# Fitting a nanobody to the strands of a PilZ domain-containing protein

The target, a PilZ domain-containing protein from Nocardia, poses a problem of mixed chemistry. Its binding site lies mostly on strands, where valines, leucines and glycines sit close to charged glutamates and arginines. A binder has to cover the nonpolar surface while leaving those charges with either water or a polar partner.

Target sequence: MTSPYLRIPIDADQGFPQAVRIALGQRIYVLSFSVTVTDETLLASDKPLSLPRPGAYLVLDVSAEQAQGTRILFHRKLVPSLEYGAHELGLVFTELAVHPRNLNGAGAFGSVVTGGVVTRWAS

Starting nanobody (VHH): QLQLVESGGGLVQAGGSMRLSCAASGFSDIMSMGWHRQAPGKQRELVAKIILEFLIYDDSVKGRFTISRDNTKNTVYLQMNSLKVEDTAVYYCAALAFSGGYLKDYWGQGTQVTVSS

All structures and binding outcomes here come from computation, not from experiment. Residues are numbered sequentially along each chain, without an antibody numbering scheme.

In the starting model, binder M31 in CDR1 and I51, L52 and F54 in CDR2 gather around target V92. Binder S32 and K49 make polar contacts with target E83, binder E53 pairs with target R7, and CDR3 reaches target R120. Each variant makes one binder mutation in the working design, meaning the best so far, and is compared with it.

## 1. F to I at position 98

With F to I at position 98, the nanobody is predicted to bind far more weakly. This CDR3 phenylalanine lies against target E88, L89 and R120, whereas the isoleucine variant cannot be placed reliably. A broad ring probably spans the leucine and the carbon stems of the charged residues better than a short branched chain. F98 stays.

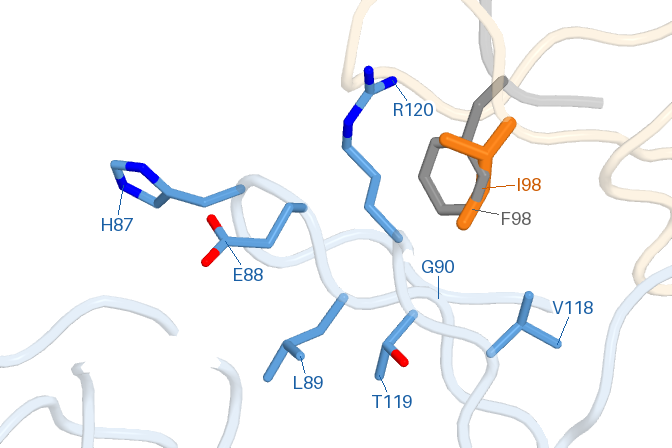
F to I at position 98 near target E88, L89 and R120, with the old side chain gray, the new one orange and target residues blue. In every panel, a dashed line is a polar contact in that particular model; the text goes by what most predictions agree on, which may be fewer bonds.

## 2. S to D at position 28

Changing S to D at position 28 gives a variant predicted to bind much more weakly. The CDR1 serine only grazes target M1, T2 and S3, yet with aspartate no dependable binding arrangement emerges. The added charge may be unfavorable here, though such light contacts do not explain so large a loss.

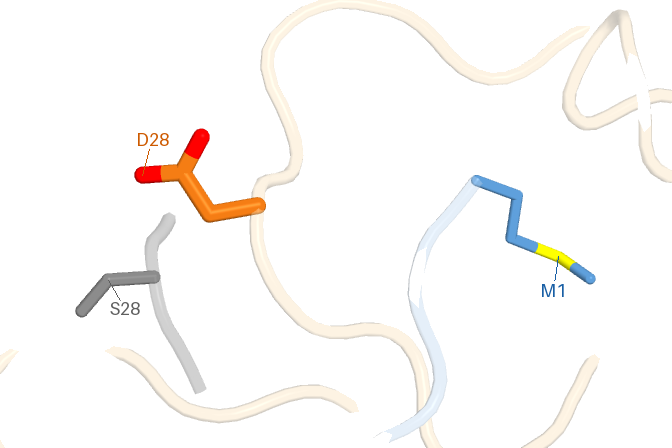
S to D at position 28, beside target M1.

## 3. M to H at position 31

The variant with M to H at position 31 is predicted to bind far more weakly. Methionine rests on target E83, G90, L91, V92 and V118, a largely nonpolar patch. The modelled complex becomes uncertain with histidine, whose rigid, polar ring plausibly cannot follow this surface as a flexible chain can.

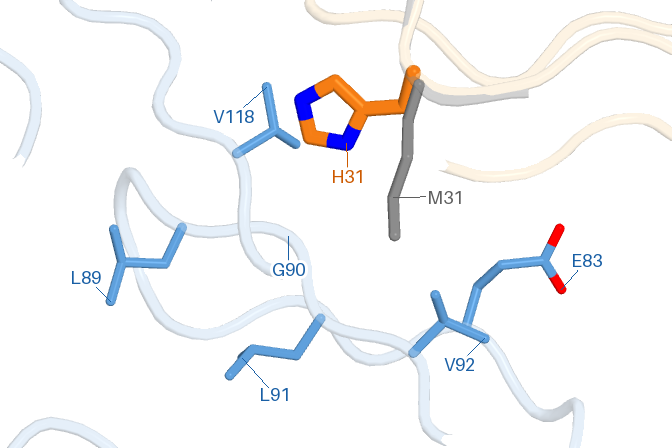
M to H at position 31, laid onto the earlier design's pose near target E83, G90, V92 and V118.

## 4. S to Y at position 32

After S to Y at position 32, the design is predicted to bind much more weakly. The CDR1 serine donates a hydrogen bond to target E83, and the tyrosine variant has no trustworthy placement. Tyrosine also has a hydroxyl, but its bulky ring probably carries that group too far out to make the same bond.

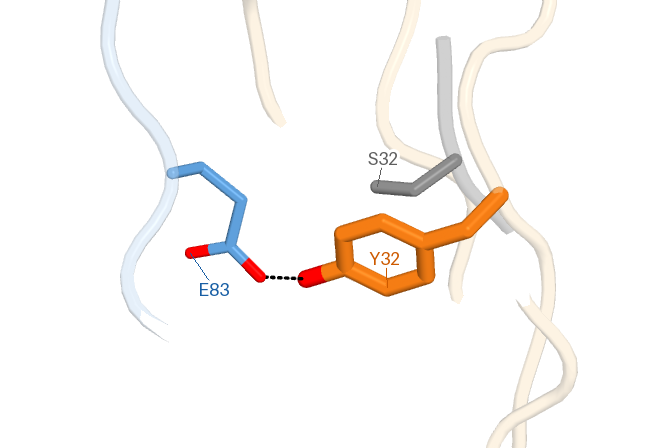
S to Y at position 32, beside target E83.

## 5. S to I at position 28

S to I at position 28 yields a nanobody predicted to bind more tightly. Serine brushes target M1, T2 and S3, and isoleucine brushes only M1, so the contacts do not explain the gain. Together with the aspartate result, it suggests that this spot suits a nonpolar side chain better than an acidic one. I28 enters the working design.

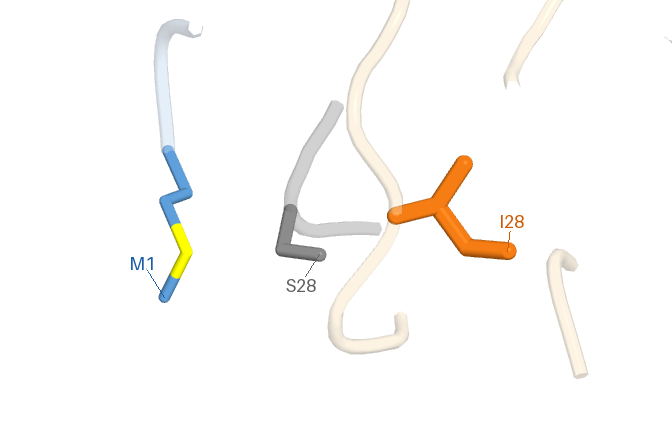
S to I at position 28, beside target M1.

## 6. G to N at position 101

With G to N at position 101, the variant is predicted to bind about as tightly as the working design. The CDR3 glycine lightly touches target H87 and R120, while asparagine forms a hydrogen bond to R120. An exposed hydrogen bond replaces bonds to water, which may leave little net benefit. G101 is retained.

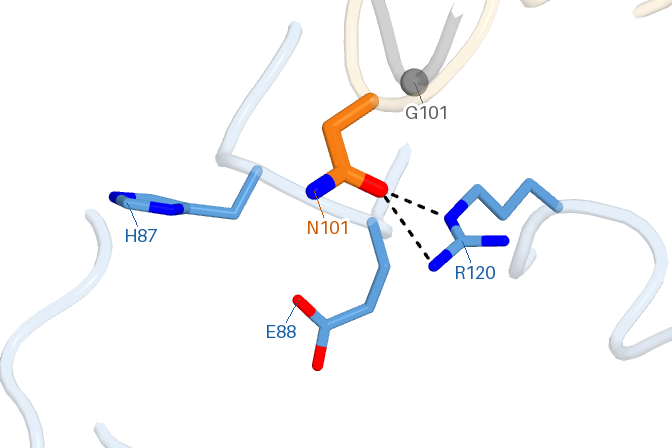
G to N at position 101, near target H87, E88 and R120.

## 7. L to F at position 52

A nanobody carrying L to F at position 52 is predicted to bind more weakly. Both side chains cover target Y5, V92, G116, V117 and V118. Elsewhere, binder K49 gains a hydrogen bond to the backbone of target S81, but binder M31 loses contact with target V118. The larger ring may shift the neighboring packing without reaching new residues, and L52 stays.

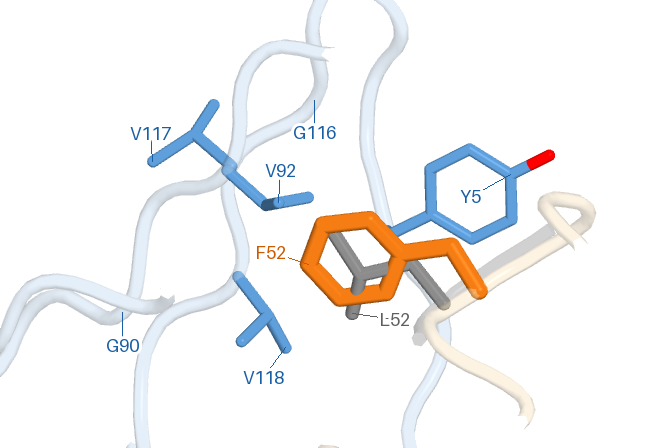
L to F at position 52, among target Y5, V92, G116, V117 and V118.

## 8. M to I at position 31

Mutating M to I at position 31 produces a design predicted to bind far more weakly. Methionine reaches across target G90 to V92 and over to V118, but the isoleucine variant settles into no convincing position. Nonpolar character alone seems insufficient, and the histidine and isoleucine results both point to a need for a slender, flexible chain.

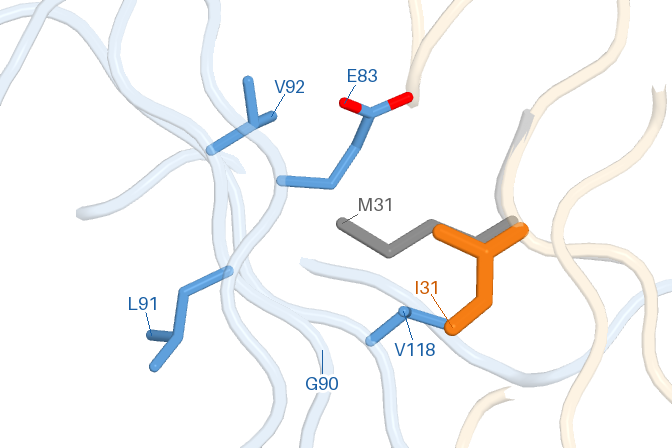
M to I at position 31, laid onto the earlier design's pose near target G90, L91, V92 and V118.

## 9. Y to G at position 102

The variant with Y to G at position 102 is predicted to bind more tightly. This CDR3 tyrosine has no persistent target contact, and glycine only skims target R120. Two hydrogen bonds appear elsewhere: binder D29 to the backbone of target W121, and the backbone of binder G100 to target R120. Removing the side chain probably lets the loop settle more favorably. The working design now carries I28 and G102.

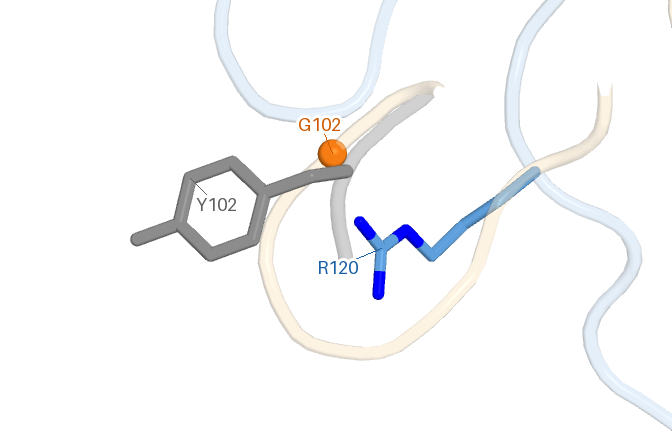
Y to G at position 102, near target R120.

## 10. M to H at position 31

In the updated working design, M to H at position 31 gives a variant predicted to bind much more weakly. Methionine's contacts around target G90, V92 and V118 again give way to an uncertain complex. The mutations at binder positions 28 and 102 evidently do not compensate for a polar ring here.

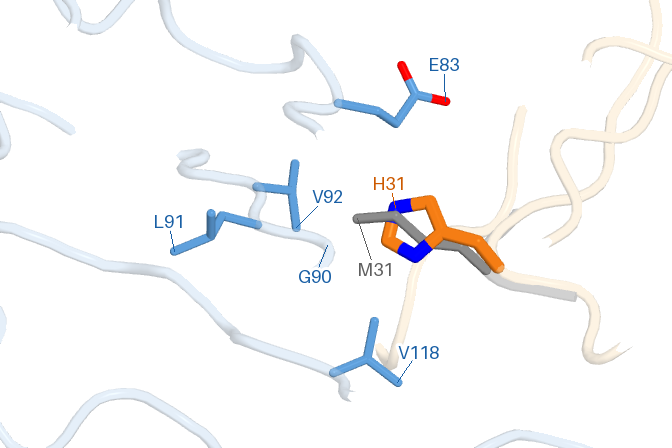
M to H at position 31, laid onto the earlier design's pose near target E83, L91, V92 and V118.

## 11. F to M at position 54

With F to M at position 54, the nanobody is predicted to bind far more weakly. Phenylalanine covers target V92, T94, T114, G115 and G116, where the glycines leave strand backbone accessible to a flat ring. The methionine variant cannot be positioned with confidence, suggesting that a flexible nonpolar chain is a poor substitute for that face.

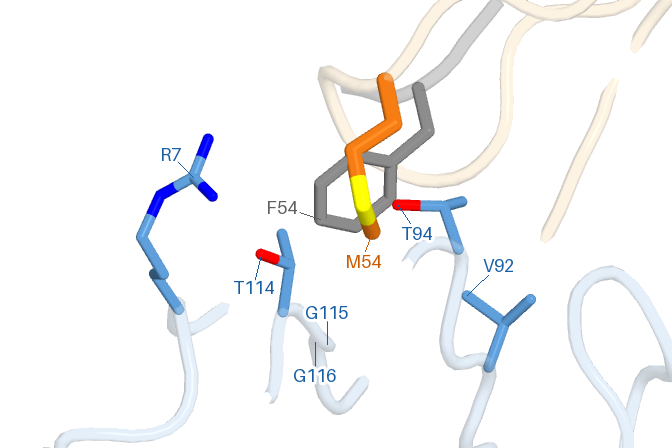
F to M at position 54, near target V92, T94, T114, G115 and G116.

## 12. F to T at position 54

F to T at position 54 leaves the design predicted to bind much more weakly. The ring's contacts include target T94 and T114, but offering them another threonine produces no reliable complex. The small polar side chain is probably too short to cover the patch.

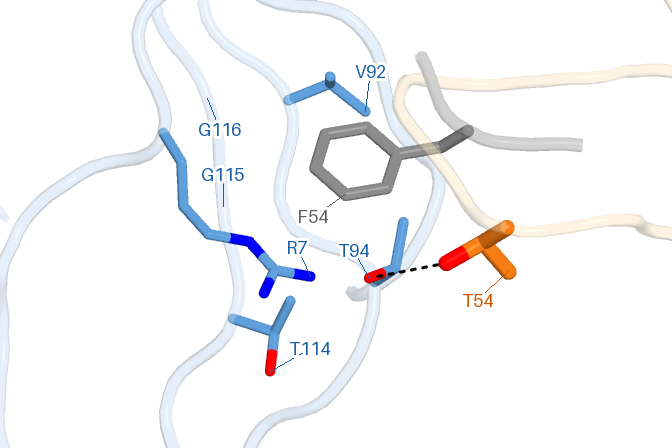
F to T at position 54, near target V92, T94 and T114.

## 13. D to Y at position 29

Following D to Y at position 29, the variant is predicted to bind far more weakly. The CDR1 aspartate hydrogen-bonds to target S3 and the W121 backbone, and rests against target R120 and W121. Tyrosine trades all this for contact with target V118.

The backbone of binder G101 gains a hydrogen bond to target R120, but binder L52, F54 and F98 lose contact with target V117, G115 and V118, respectively. The bulky ring appears both to remove polar anchoring and to disturb packing across the site.

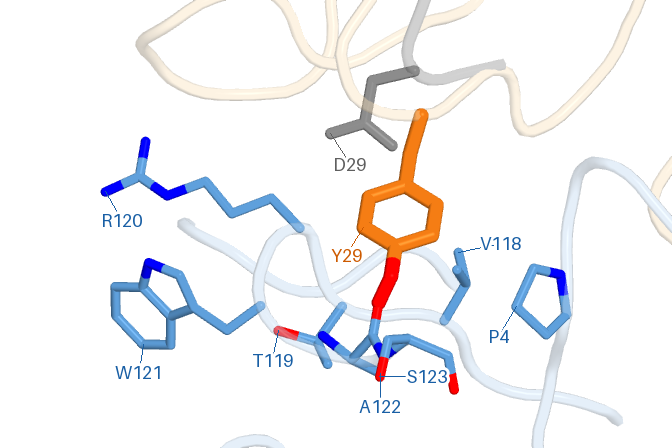
D to Y at position 29, near target V118, R120 and W121.

## 14. F to S at position 54

A design with F to S at position 54 is predicted to bind much more weakly. Phenylalanine stretches from target V92 to G115 and G116, while the serine variant has no well-defined placement. Serine likely leaves most of that surface open to water.

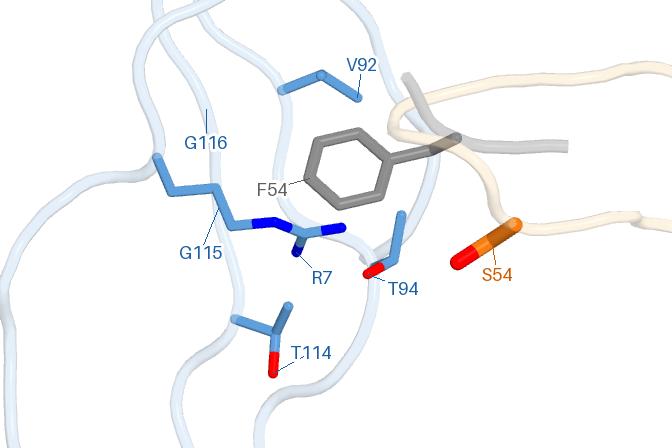
F to S at position 54, near target V92, G115 and G116.

## 15. M to I at position 31

Now combined with G102, M to I at position 31 yields a nanobody predicted to bind far more weakly. As before, methionine fits against target E83, G90 to V92 and V118, and isoleucine leaves the arrangement unresolved. The altered CDR3 does not seem to relax the shape requirement in CDR1.

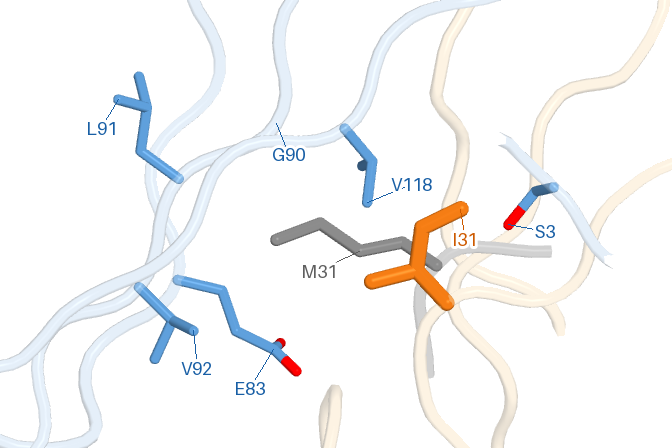
M to I at position 31, near target E83, G90, L91, V92 and V118.

## 16. G to Q at position 102

With G to Q at position 102, the design is predicted to bind much more weakly. Glutamine makes no lasting target contact in place of glycine's light touch on target R120. The hydrogen bonds from binder D29 to target W121 and from binder G100 to target R120 both disappear. Since tyrosine also lacks them, the loop probably benefits from glycine's small size or backbone freedom.

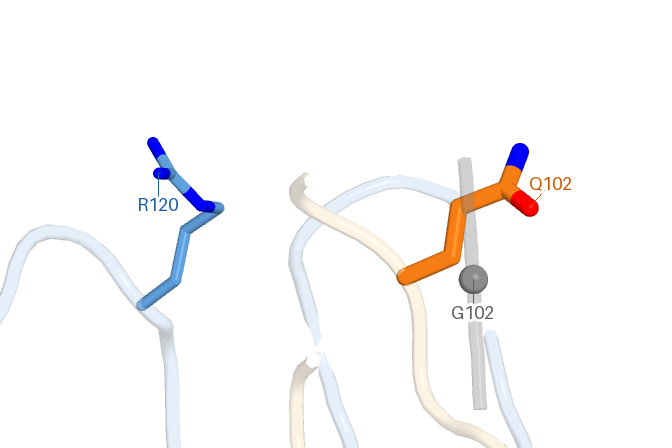
G to Q at position 102, near target R120.

## 17. F to A at position 54

The F to A mutation at position 54 gives a variant predicted to bind far more weakly. Alanine deletes the ring that covers target V92, T94 and T114 to G116, and no credible complex results. Because it adds no polar group, loss of the ring is the simplest explanation for the methionine, threonine and serine results as well.

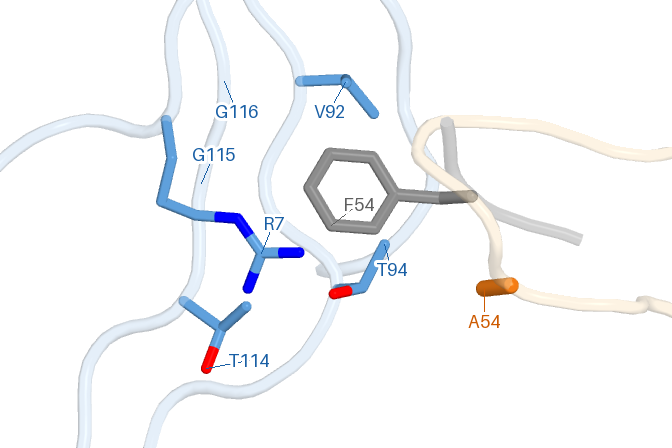
F to A at position 54, near target V92, T94, T114, G115 and G116.

## 18. I to V at position 51

After I to V at position 51, the nanobody is predicted to bind more tightly. Valine is one carbon smaller and keeps the contacts with target E83 and V92. Binder K49 gains a hydrogen bond to the backbone of target S81, while binder D29 loses its bond to target W121. CDR2 may seat better with less bulk. The K49 bond is no guarantee of improvement, since it also appears in variant 7. V51 joins the working design.

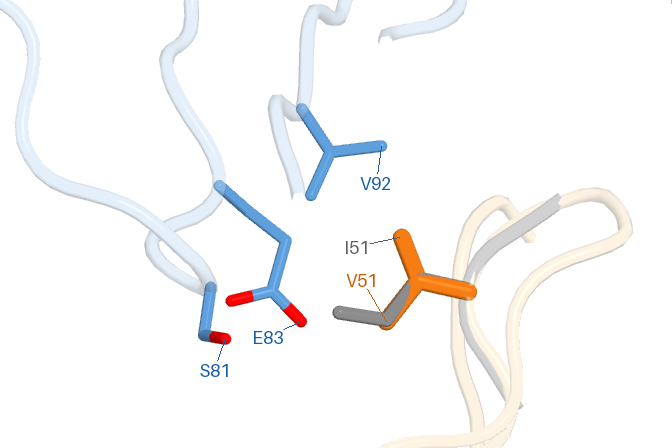
I to V at position 51, near target S81, E83 and V92.

## 19. L to Q at position 103

The variant carrying L to Q at position 103 is predicted to bind much more weakly. This CDR3 leucine makes only glancing contact with target Y84, G85, L89 and G90, yet glutamine leaves the binding geometry uncertain. Those contacts hardly account for the loss, so leucine may also support the loop's shape. L103 stays.

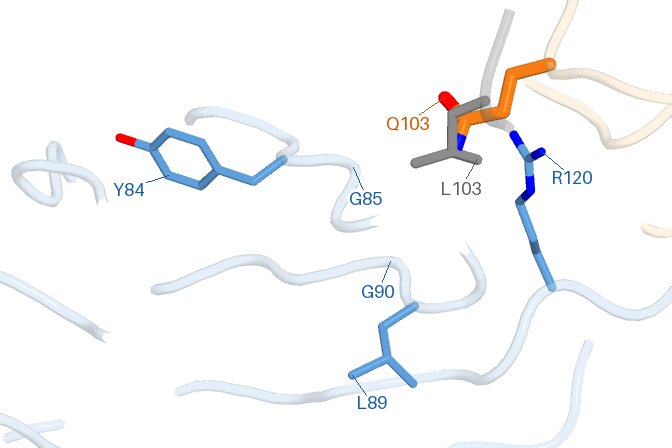
L to Q at position 103, near target Y84, G85, L89 and G90.

## The resulting design

The best design overall is variant 18, which combines S to I at position 28, I to V at position 51 and Y to G at position 102. It is predicted to bind far more tightly than the starting nanobody.

Final sequence: QLQLVESGGGLVQAGGSMRLSCAASGFIDIMSMGWHRQAPGKQRELVAKIVLEFLIYDDSVKGRFTISRDNTKNTVYLQMNSLKVEDTAVYYCAALAFSGGGLKDYWGQGTQVTVSS

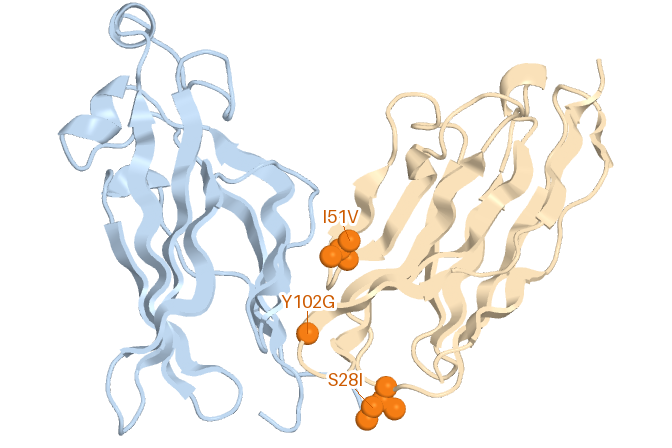
The whole final complex, with the target pale blue, the binder pale orange and side chains that differ from the start as orange spheres.

## What this target wants from a binder

The predictions favor a closely fitted nonpolar core around target V92. On the binder, that means flexible methionine at 31, valine over isoleucine at 51, leucine over phenylalanine at 52, and a phenylalanine ring at 54 over the glycine-rich strand. A second ring, binder F98, covers target L89 and R120.

Around this core, the favored model pairs binder S32 and K49 with target E83, binder E53 with target R7, and binder D29 with target S3, although K49 and E53 are untested by mutation. Lightly contacting positions also matter, with isoleucine preferred at 28, glycine at 102 and leucine at 103.

The predictions argue against removing either ring, putting histidine or isoleucine at 31, or replacing the small polar residues at 29 and 32 with tyrosine. They also disfavor aspartate at 28, a large side chain at 102 and glutamine at 103.